Interviewer: A phenylalanine sits on one helix of our target, with a lysine beside it and glutamates close by. The protein is a bacterial core-binding (CB) domain-containing protein, and the binder is a nanobody of 118 residues.

The target sequence is MINDREDESLFEGLTERFFKSADFFELSPETRKDYLKYAKKFLSVFAKMPPDSIKPEHVRKYMDKRGLKSRTQANREKAFMSRVFRWGYERGLVKENPTKVLNNLK

The starting nanobody is QVQLVESGGGLVQAGGSLRLSCAASRSIFSIFRMGWYRQAPGKQRELVADISLAGITNYADSVKGRFTIARDNAKNTAYLQMNSLKPEDTAVYYCNALIFSRGSEQLWGQGTQVTVSS

The two are predicted to dock like this:
Amino acid sequence: MINDREDESLFEGLTERFFKSADFFELSPETRKDYLKYAKKFLSVFAKMPPDSIKPEHVRKYMDKRGLKSRTQANREKAFMSRVFRWGYERGLVKENPTKVLNNLK
Amino acid sequence: QVQLVESGGGLVQAGGSLRLSCAASRSIFSIFRMGWYRQAPGKQRELVADISLAGITNYADSVKGRFTIARDNAKNTAYLQMNSLKPEDTAVYYCNALIFSRGSEQLWGQGTQVTVSS
Repeated sequence: MINDREDESLFEGLTERFFKSADFFELSPETRKDYLKYAKKFLSVFAKMPPDSIKPEHVRKYMDKRGLKSRTQANREKAFMSRVFRWGYERGLVKENPTKVLNNLK
Repeated sequence: QVQLVESGGGLVQAGGSLRLSCAASRSIFSIFRMGWYRQAPGKQRELVADISLAGITNYADSVKGRFTIARDNAKNTAYLQMNSLKPEDTAVYYCNALIFSRGSEQLWGQGTQVTVSS
């Protein structure tokens, strides 16, 4: 049966739907573990925002804060967020990817 | 390989309280969402409450204000505090978890009976 708690109107719902996708299943066990760790971090900030309300400046601010501890980790979290947005864009679930214009830290 | 171990069901008078617990049998870091569904005789299984990895809760309208879900990620355990119980809450309550191991899967507990008499 369909998962009744997938609300694509919120970013957590979009992310959860990605985790249920064939694209996620085809990733290595190590990559899946990493992605779940990254999701915990960025969902603490973005989970209740609609995907289309997340703007590049929101993601940049997140990256700058995370980068105070680790620039590499911030970049990895942004890359995964970008993958979720791209996955949603390809399926008509979001209108654009707010991370695509953002440079990595360093 | 991971099992959900449920506890806390039973018989209670209307207006009473029960606390359900659901724990993963092994330490895992990939439990994305935990919650409870319930099924009364002759009815379809329905979501009662769930809680995400980030702590975002969701409740069925029929239990809002009476039930509270919480999660202890260190123990891989969720708790459902059920207050102001009504006879219509009588059902088998099933713990559910969305986990990621070799892929995404839903795990279900064996179910625990909650009976509210009046």

How should we read the results?

Designer: The structures come from a computer model, and each effect is a comparison between predicted interfaces, so nothing here is measured. Numbering runs sequentially along each chain, without an antibody scheme. Mutations are always in the binder, and each variant is compared with its parent, the best design so far. The starting nanobody has no reliable placement on the target.

Interviewer: What happens with A54Y/R102P, in CDR2 and CDR3?

Designer: Neither original residue has a known partner. The variant is expected to be a weaker binder. Its position is also uncertain, so contacts offer no explanation.

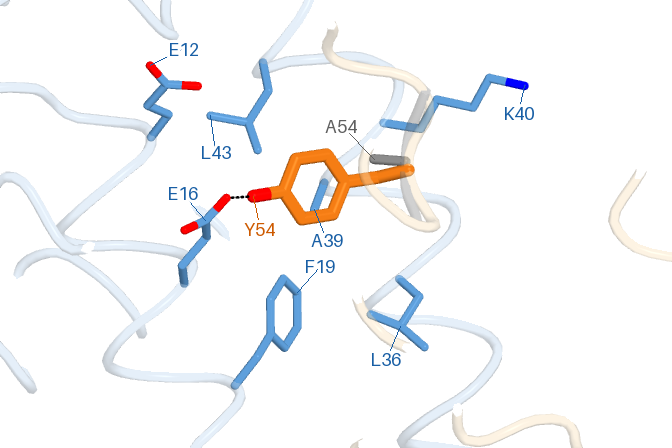
A54Y near target F19, L36 and L43, with the old binder overlaid on the new pose; close-ups show old side chains gray, new ones orange and target residues blue. Here and below, any dashes link polar atoms that lie close in one sampled model; the description keeps to bonds found in a majority of the models.

Interviewer: And S52A/L98I/S104F?

Designer: S52 is in CDR2 and the others are in CDR3, all without established contacts. Computed binding goes down. This more hydrophobic combination still finds no dependable pose.

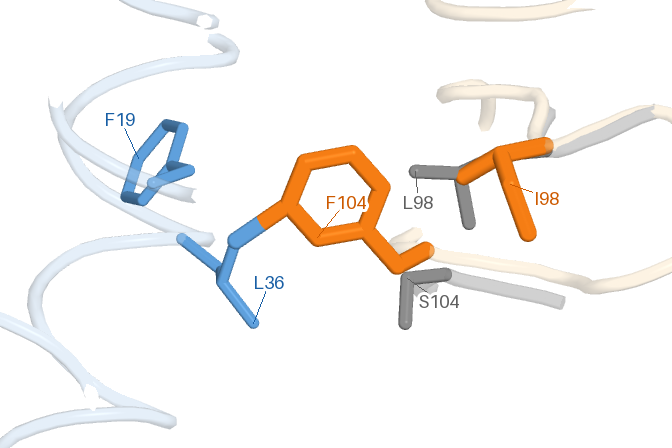
S104F and L98I with target F19 and L36, the old binder overlaid on the new pose.

Interviewer: What about L98R/G103N?

Designer: These put a charge and an amide into CDR3, at positions with no assignable contacts. By the model, the variant is less likely to bind. Its placement stays unresolved.

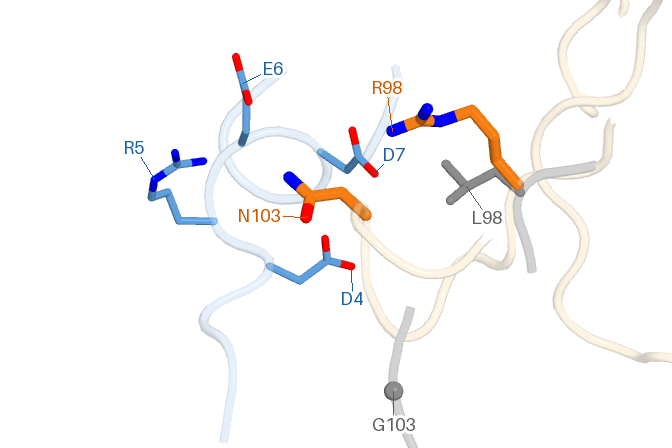
L98R and G103N with target D4, R5, E6 and D7, the old binder overlaid on the new pose.

Interviewer: How does F100M do?

Designer: It swaps a CDR3 ring, whose partners are unknown at this point, for a flexible chain. We expect a weaker binder. The ring's shape may matter, though there is no trustworthy pose to show how.

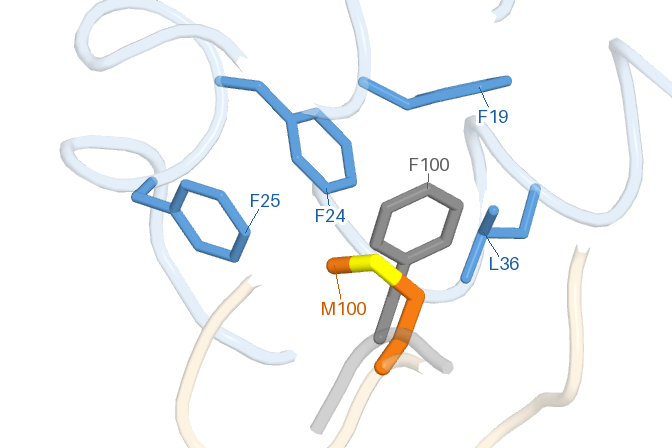
F100M with target F19, F24, F25 and L36.

Interviewer: And S104E?

Designer: A CDR3 serine with no defined partner becomes an acid. Computed binding drops, and the complex is too uncertain to say why.

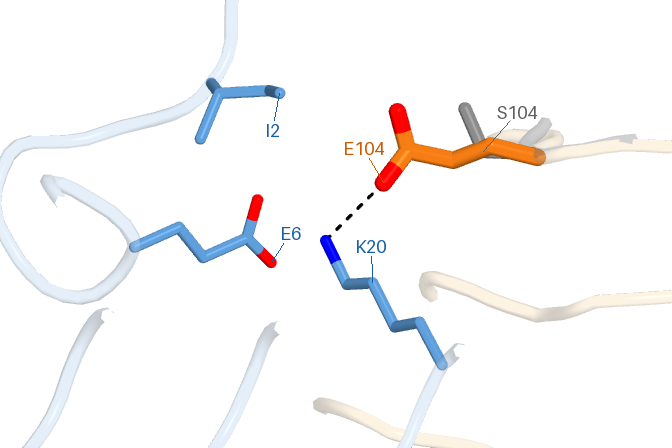
S104E with target I2, E6 and K20, the old binder overlaid on the new pose.

Interviewer: What does F29W/D50L/A54T give?

Designer: It enlarges a CDR1 ring and alters CDR2, again where contacts cannot be read. The model makes binding less likely. No clear pose appears, and the mutations' effects cannot be separated.

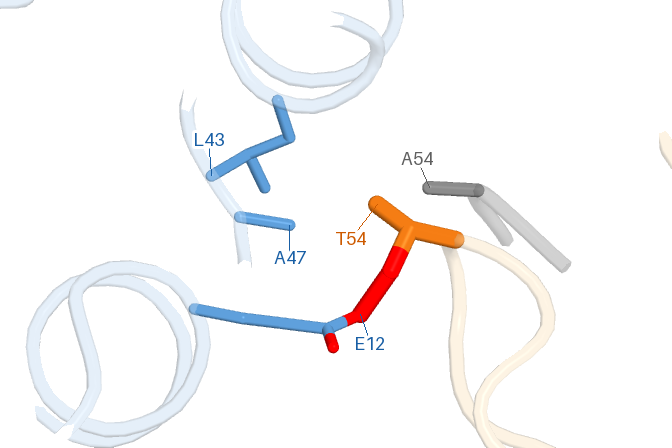
A54T with target E12, L43 and A47.

Interviewer: How about D50E/I56K?

Designer: In CDR2, an acid lengthens and a hydrophobe turns basic; neither had a reliable contact. This is expected to be a weaker binder, with no firm placement to interpret.

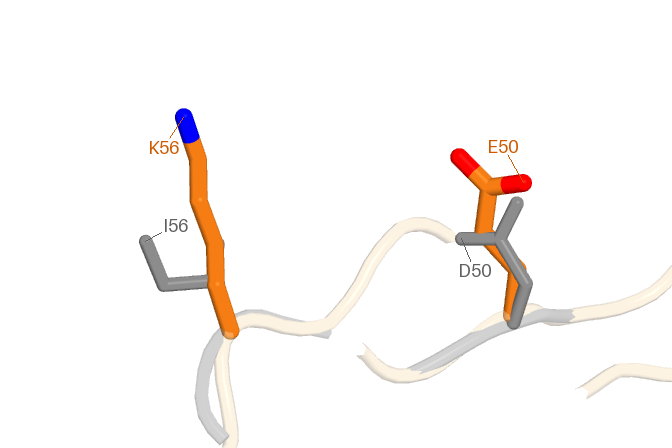
I56K and D50E, the old binder overlaid on the new pose, with no target residue near enough to draw.

Interviewer: And R102S?

Designer: It shortens a CDR3 arginine that has no known partner. Computed binding goes up, and this becomes the parent. There is now a credible pose, although S102 itself only grazes target F25. The benefit may come from removing a long positive side chain near target R32. Proline here did not help, but it came with A54Y and also constrains the backbone.

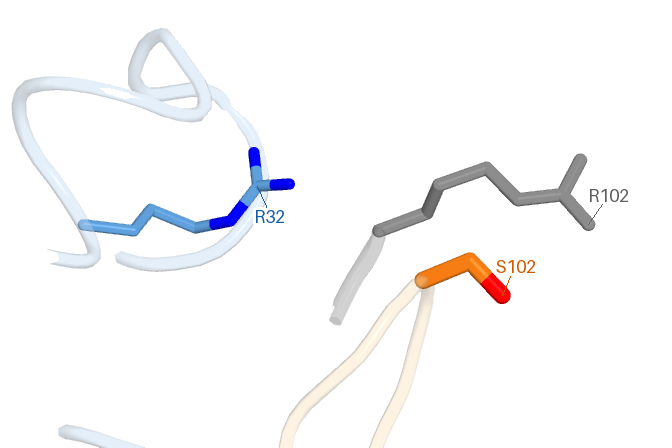
R102S with target R32.

Interviewer: What happens with I56L/L98I?

Designer: Binder I56 rests against target A47 and K48, and binder L98 against target E16 and K20. The variant is expected to be a much weaker binder. The pose is no longer dependable. Both swaps just move a branch point, which suggests that shape matters at one position or both.

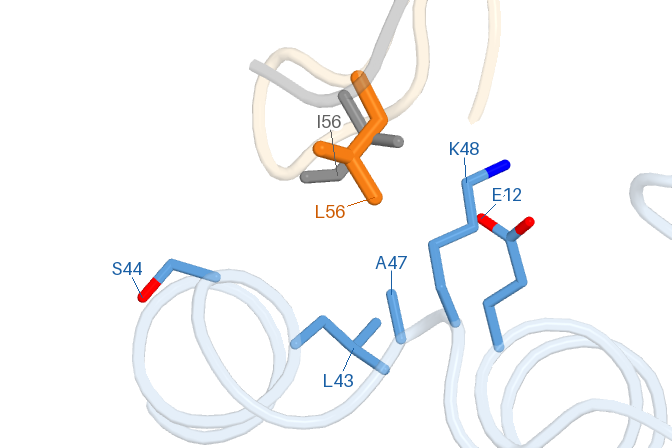
I56L with target E12, L43, A47 and K48.

Interviewer: And R33N/D50W?

Designer: Binder R33, in CDR1, forms a salt bridge with target E16 while lying against the similarly charged target R5. Binder D50 pairs with that same R5. Computed binding falls sharply, and the placement becomes uncertain. Losing charge pairing or adding tryptophan's bulk could be responsible.

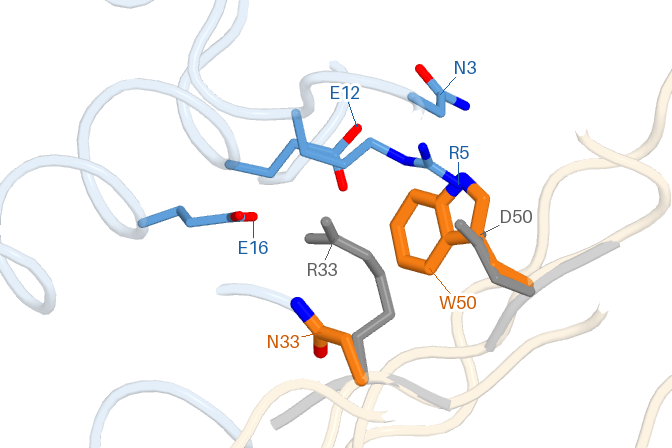
R33N and D50W with target R5, E12 and E16, the variant overlaid on the earlier pose.

Interviewer: What about F100V/S102L/G103D?

Designer: Binder F100 nestles among target F19, K20, F25 and L36, while binder S102 and G103 only brush F25. By the model, binding is far less likely. No reliable pose remains. Valine probably cannot cover that largely hydrophobic patch as a ring does, though the other mutations may contribute.

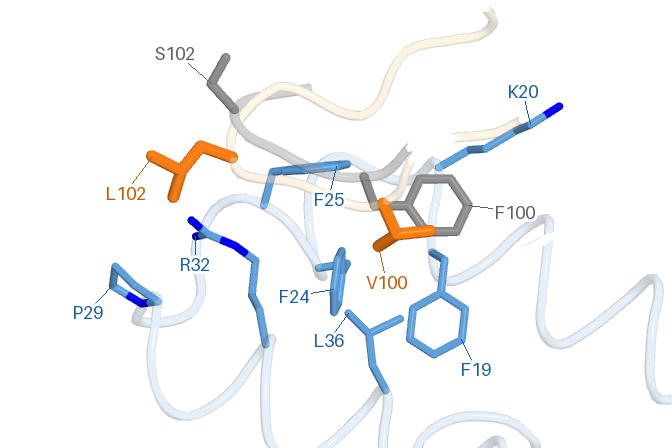
F100V and S102L with target F19, F25, R32 and L36.

Interviewer: And A54E/S104E?

Designer: Binder A54 sits against target L43, and binder S104 lightly touches target K20 and F25. We expect a far weaker binder. The model cannot place it with confidence. A charge against leucine is plausibly costly, but S104E alone was already unfavorable in the starting design.

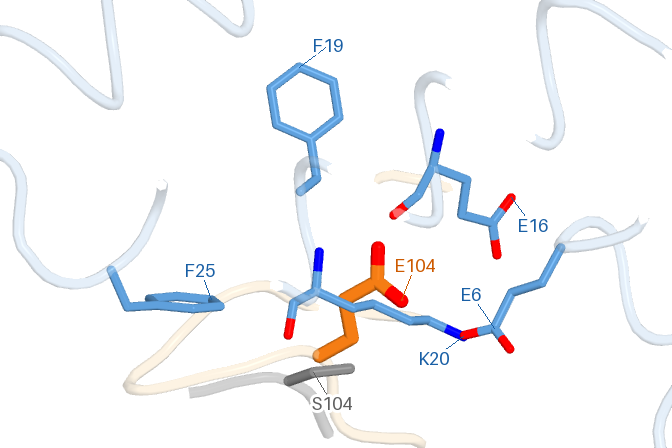
S104E with target E16, K20 and F25, the variant overlaid on the earlier pose.

Interviewer: How does D50N/F100R fare?

Designer: It replaces the acid paired with target R5 and the ring lying on target F19, K20, F25 and L36. Computed binding goes down steeply, and the pose loses definition. Arginine seems a poor match for a greasy patch bordered by lysine, though it is not tested alone.

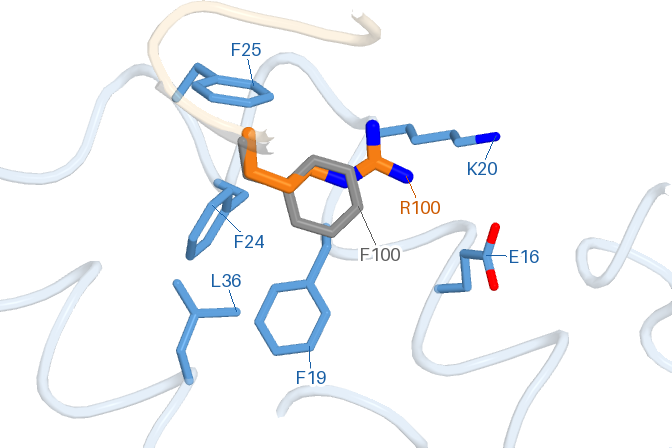
F100R with target F19, K20, F25 and L36, the variant overlaid on the earlier pose.

Interviewer: And R33P?

Designer: This takes away the arginine that bridges to target E16 and lies beside target R5. The variant is much less likely to bind, by the model, and has no settled position. Proline removes the salt bridge and may also distort CDR1, so either could explain it.

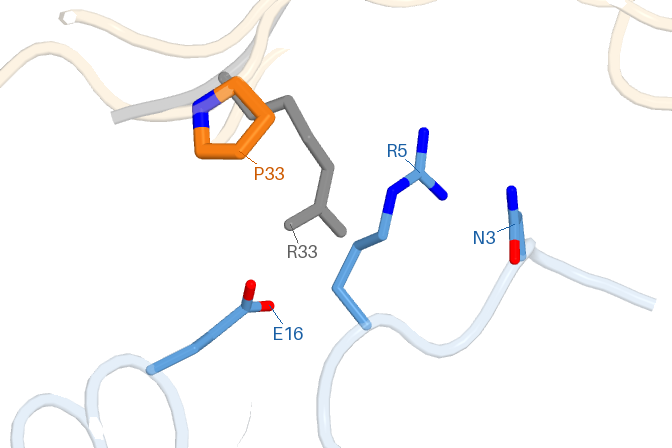
R33P with target N3, R5 and E16, the variant overlaid on the earlier pose.

Interviewer: What does S30F/D50N/L53I do?

Designer: Binder S30, in CDR1, has no consistent contact. In CDR2, D50 pairs with target R5, and L53 leans on target L36 and K40. The variant is expected to be a much stronger binder and becomes the parent.

The new F30 lies on L36 and K40, I53 keeps K40, and N50 has no steady partner. Binder F32 and I56 gain packing on target E12, and binder Y37 hydrogen-bonds to target D4. Binder R33 moves away from target R5, while binder L98 loses target K20. The added ring and the separated arginines may both help, but no mutation is isolated. The D50 salt bridge is evidently dispensable here, which points toward F100R as the problem in D50N/F100R.

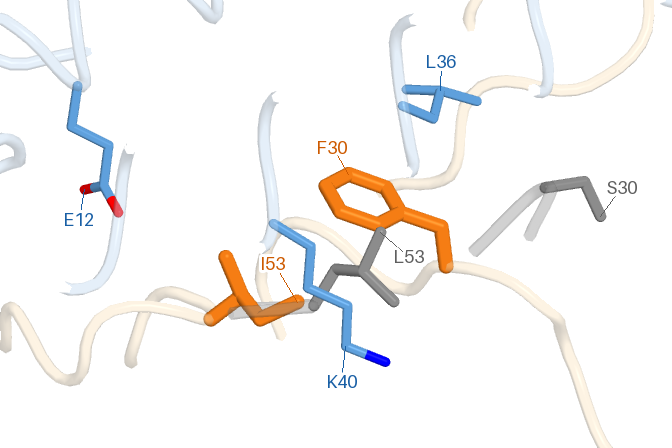
L53I and S30F with target E12, L36 and K40.

Interviewer: And F29R/S101L?

Designer: Binder F29 lies against target K33 and L36, and binder S101, in CDR3, just reaches target F25 and R32. Computed binding rises, so these mutations are carried forward too. R29 makes no lasting contact, and L101 touches the same residues just as lightly. In the framework, binder L47 gains target I2, while binder Y37 loses its bond to target D4. These contacts do not clearly explain the gain.

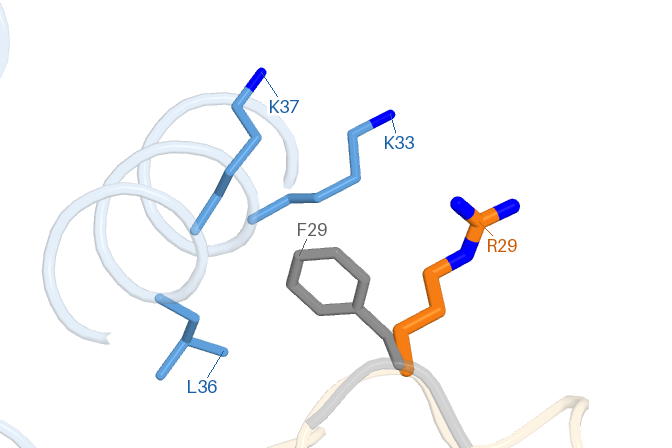
F29R with target K33, L36 and K37.

Interviewer: What about L98F?

Designer: In this parent, binder L98 lies against both target E16 and K20. The variant is expected to be a far weaker binder. F98 touches the same residues, so the contacts alone do not account for it. Perhaps leucine fits their side-chain stems more closely than a rigid ring can.

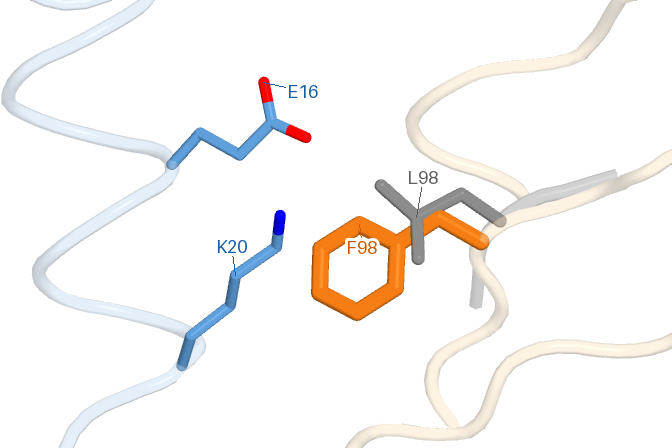
L98F with target E16 and K20.

Interviewer: And I56E?

Designer: Binder I56 is tucked against target E12, A47 and K48. Binding becomes far less likely, by the model, and the pose turns unreliable. Although K48 offers an opposite charge, glutamate probably gives up nonpolar packing and faces repulsion from E12.

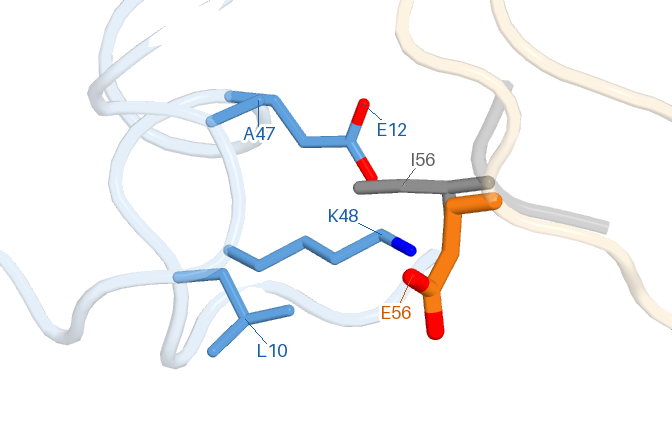
I56E with target L10, E12, A47 and K48.

Interviewer: What happens with R33G/L98T/S104W?

Designer: Binder R33 bridges to target E16, L98 rests on target E16 and K20, and S104 skims target K20 and F25. Computed binding drops a long way. The nanobody adopts a different pose, in which G33 and T98 have no steady contacts. W104 lies on target K40 and L43 and hydrogen-bonds to the K40 backbone and target S44. Those new contacts apparently cannot replace the original arrangement.

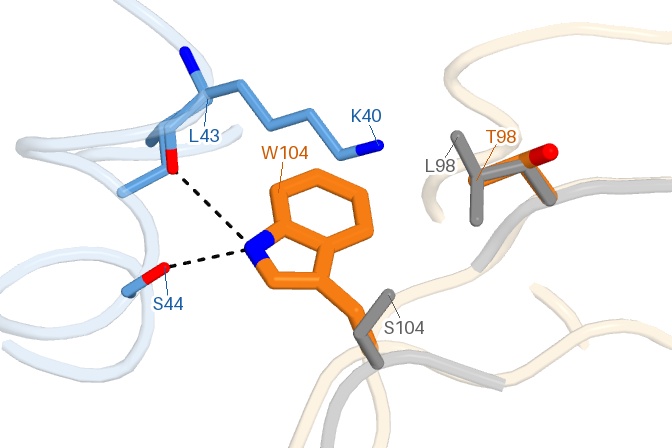
S104W and L98T with target K40, L43 and S44, the old binder overlaid on the new pose.

Interviewer: Which design comes out best overall?

Designer: The one carrying F29R/S30F/D50N/L53I/S101L/R102S. It is expected to be a much stronger binder than the start, and the model is confident about its interface.

Its sequence is QVQLVESGGGLVQAGGSLRLSCAASRSIRFIFRMGWYRQAPGKQRELVANISIAGITNYADSVKGRFTIARDNAKNTAYLQMNSLKPEDTAVYYCNALIFLSGSEQLWGQGTQVTVSS

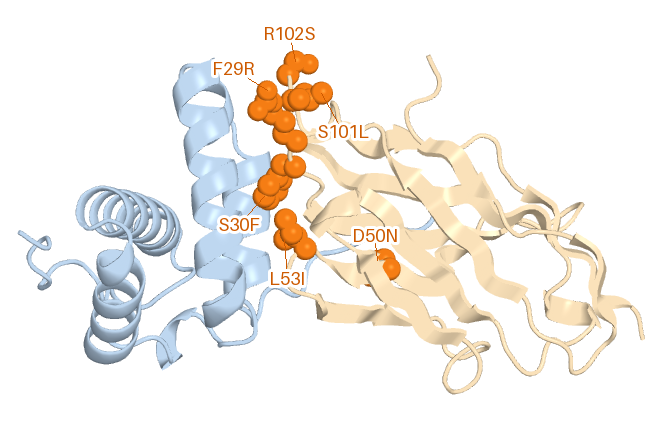
The whole final complex, with the target pale blue, the binder pale orange and side chains that differ from the start as orange spheres.

Interviewer: What does this target want from a binder?

Designer: The predictions favor aromatic rings on its helices: binder F100 on target F19, K20, F25 and L36, binder F32 on target E12, E16, F19 and L43, and binder F30 on target L36 and K40. F32 is never varied, so its role is inferred from contacts alone.

Around those rings, they favor aliphatic side chains of the existing shapes: binder L98 on target E16 and K20, I56 on target E12, A47 and K48, I53 on target K40, and a small A54 on target L43. Binder R33 supplies a salt bridge to target E16, and binder S52 a hydrogen bond to target E12. Framework E46 and L47 rest on target I2.

In the binder, the predictions favor serine over arginine at 102. They argue against replacing R33 or the ring at 100, enlarging L98, and putting acids at 56 or 104. Much of this site is charged, yet the modelled binder mostly meets it with closely fitted nonpolar side chains.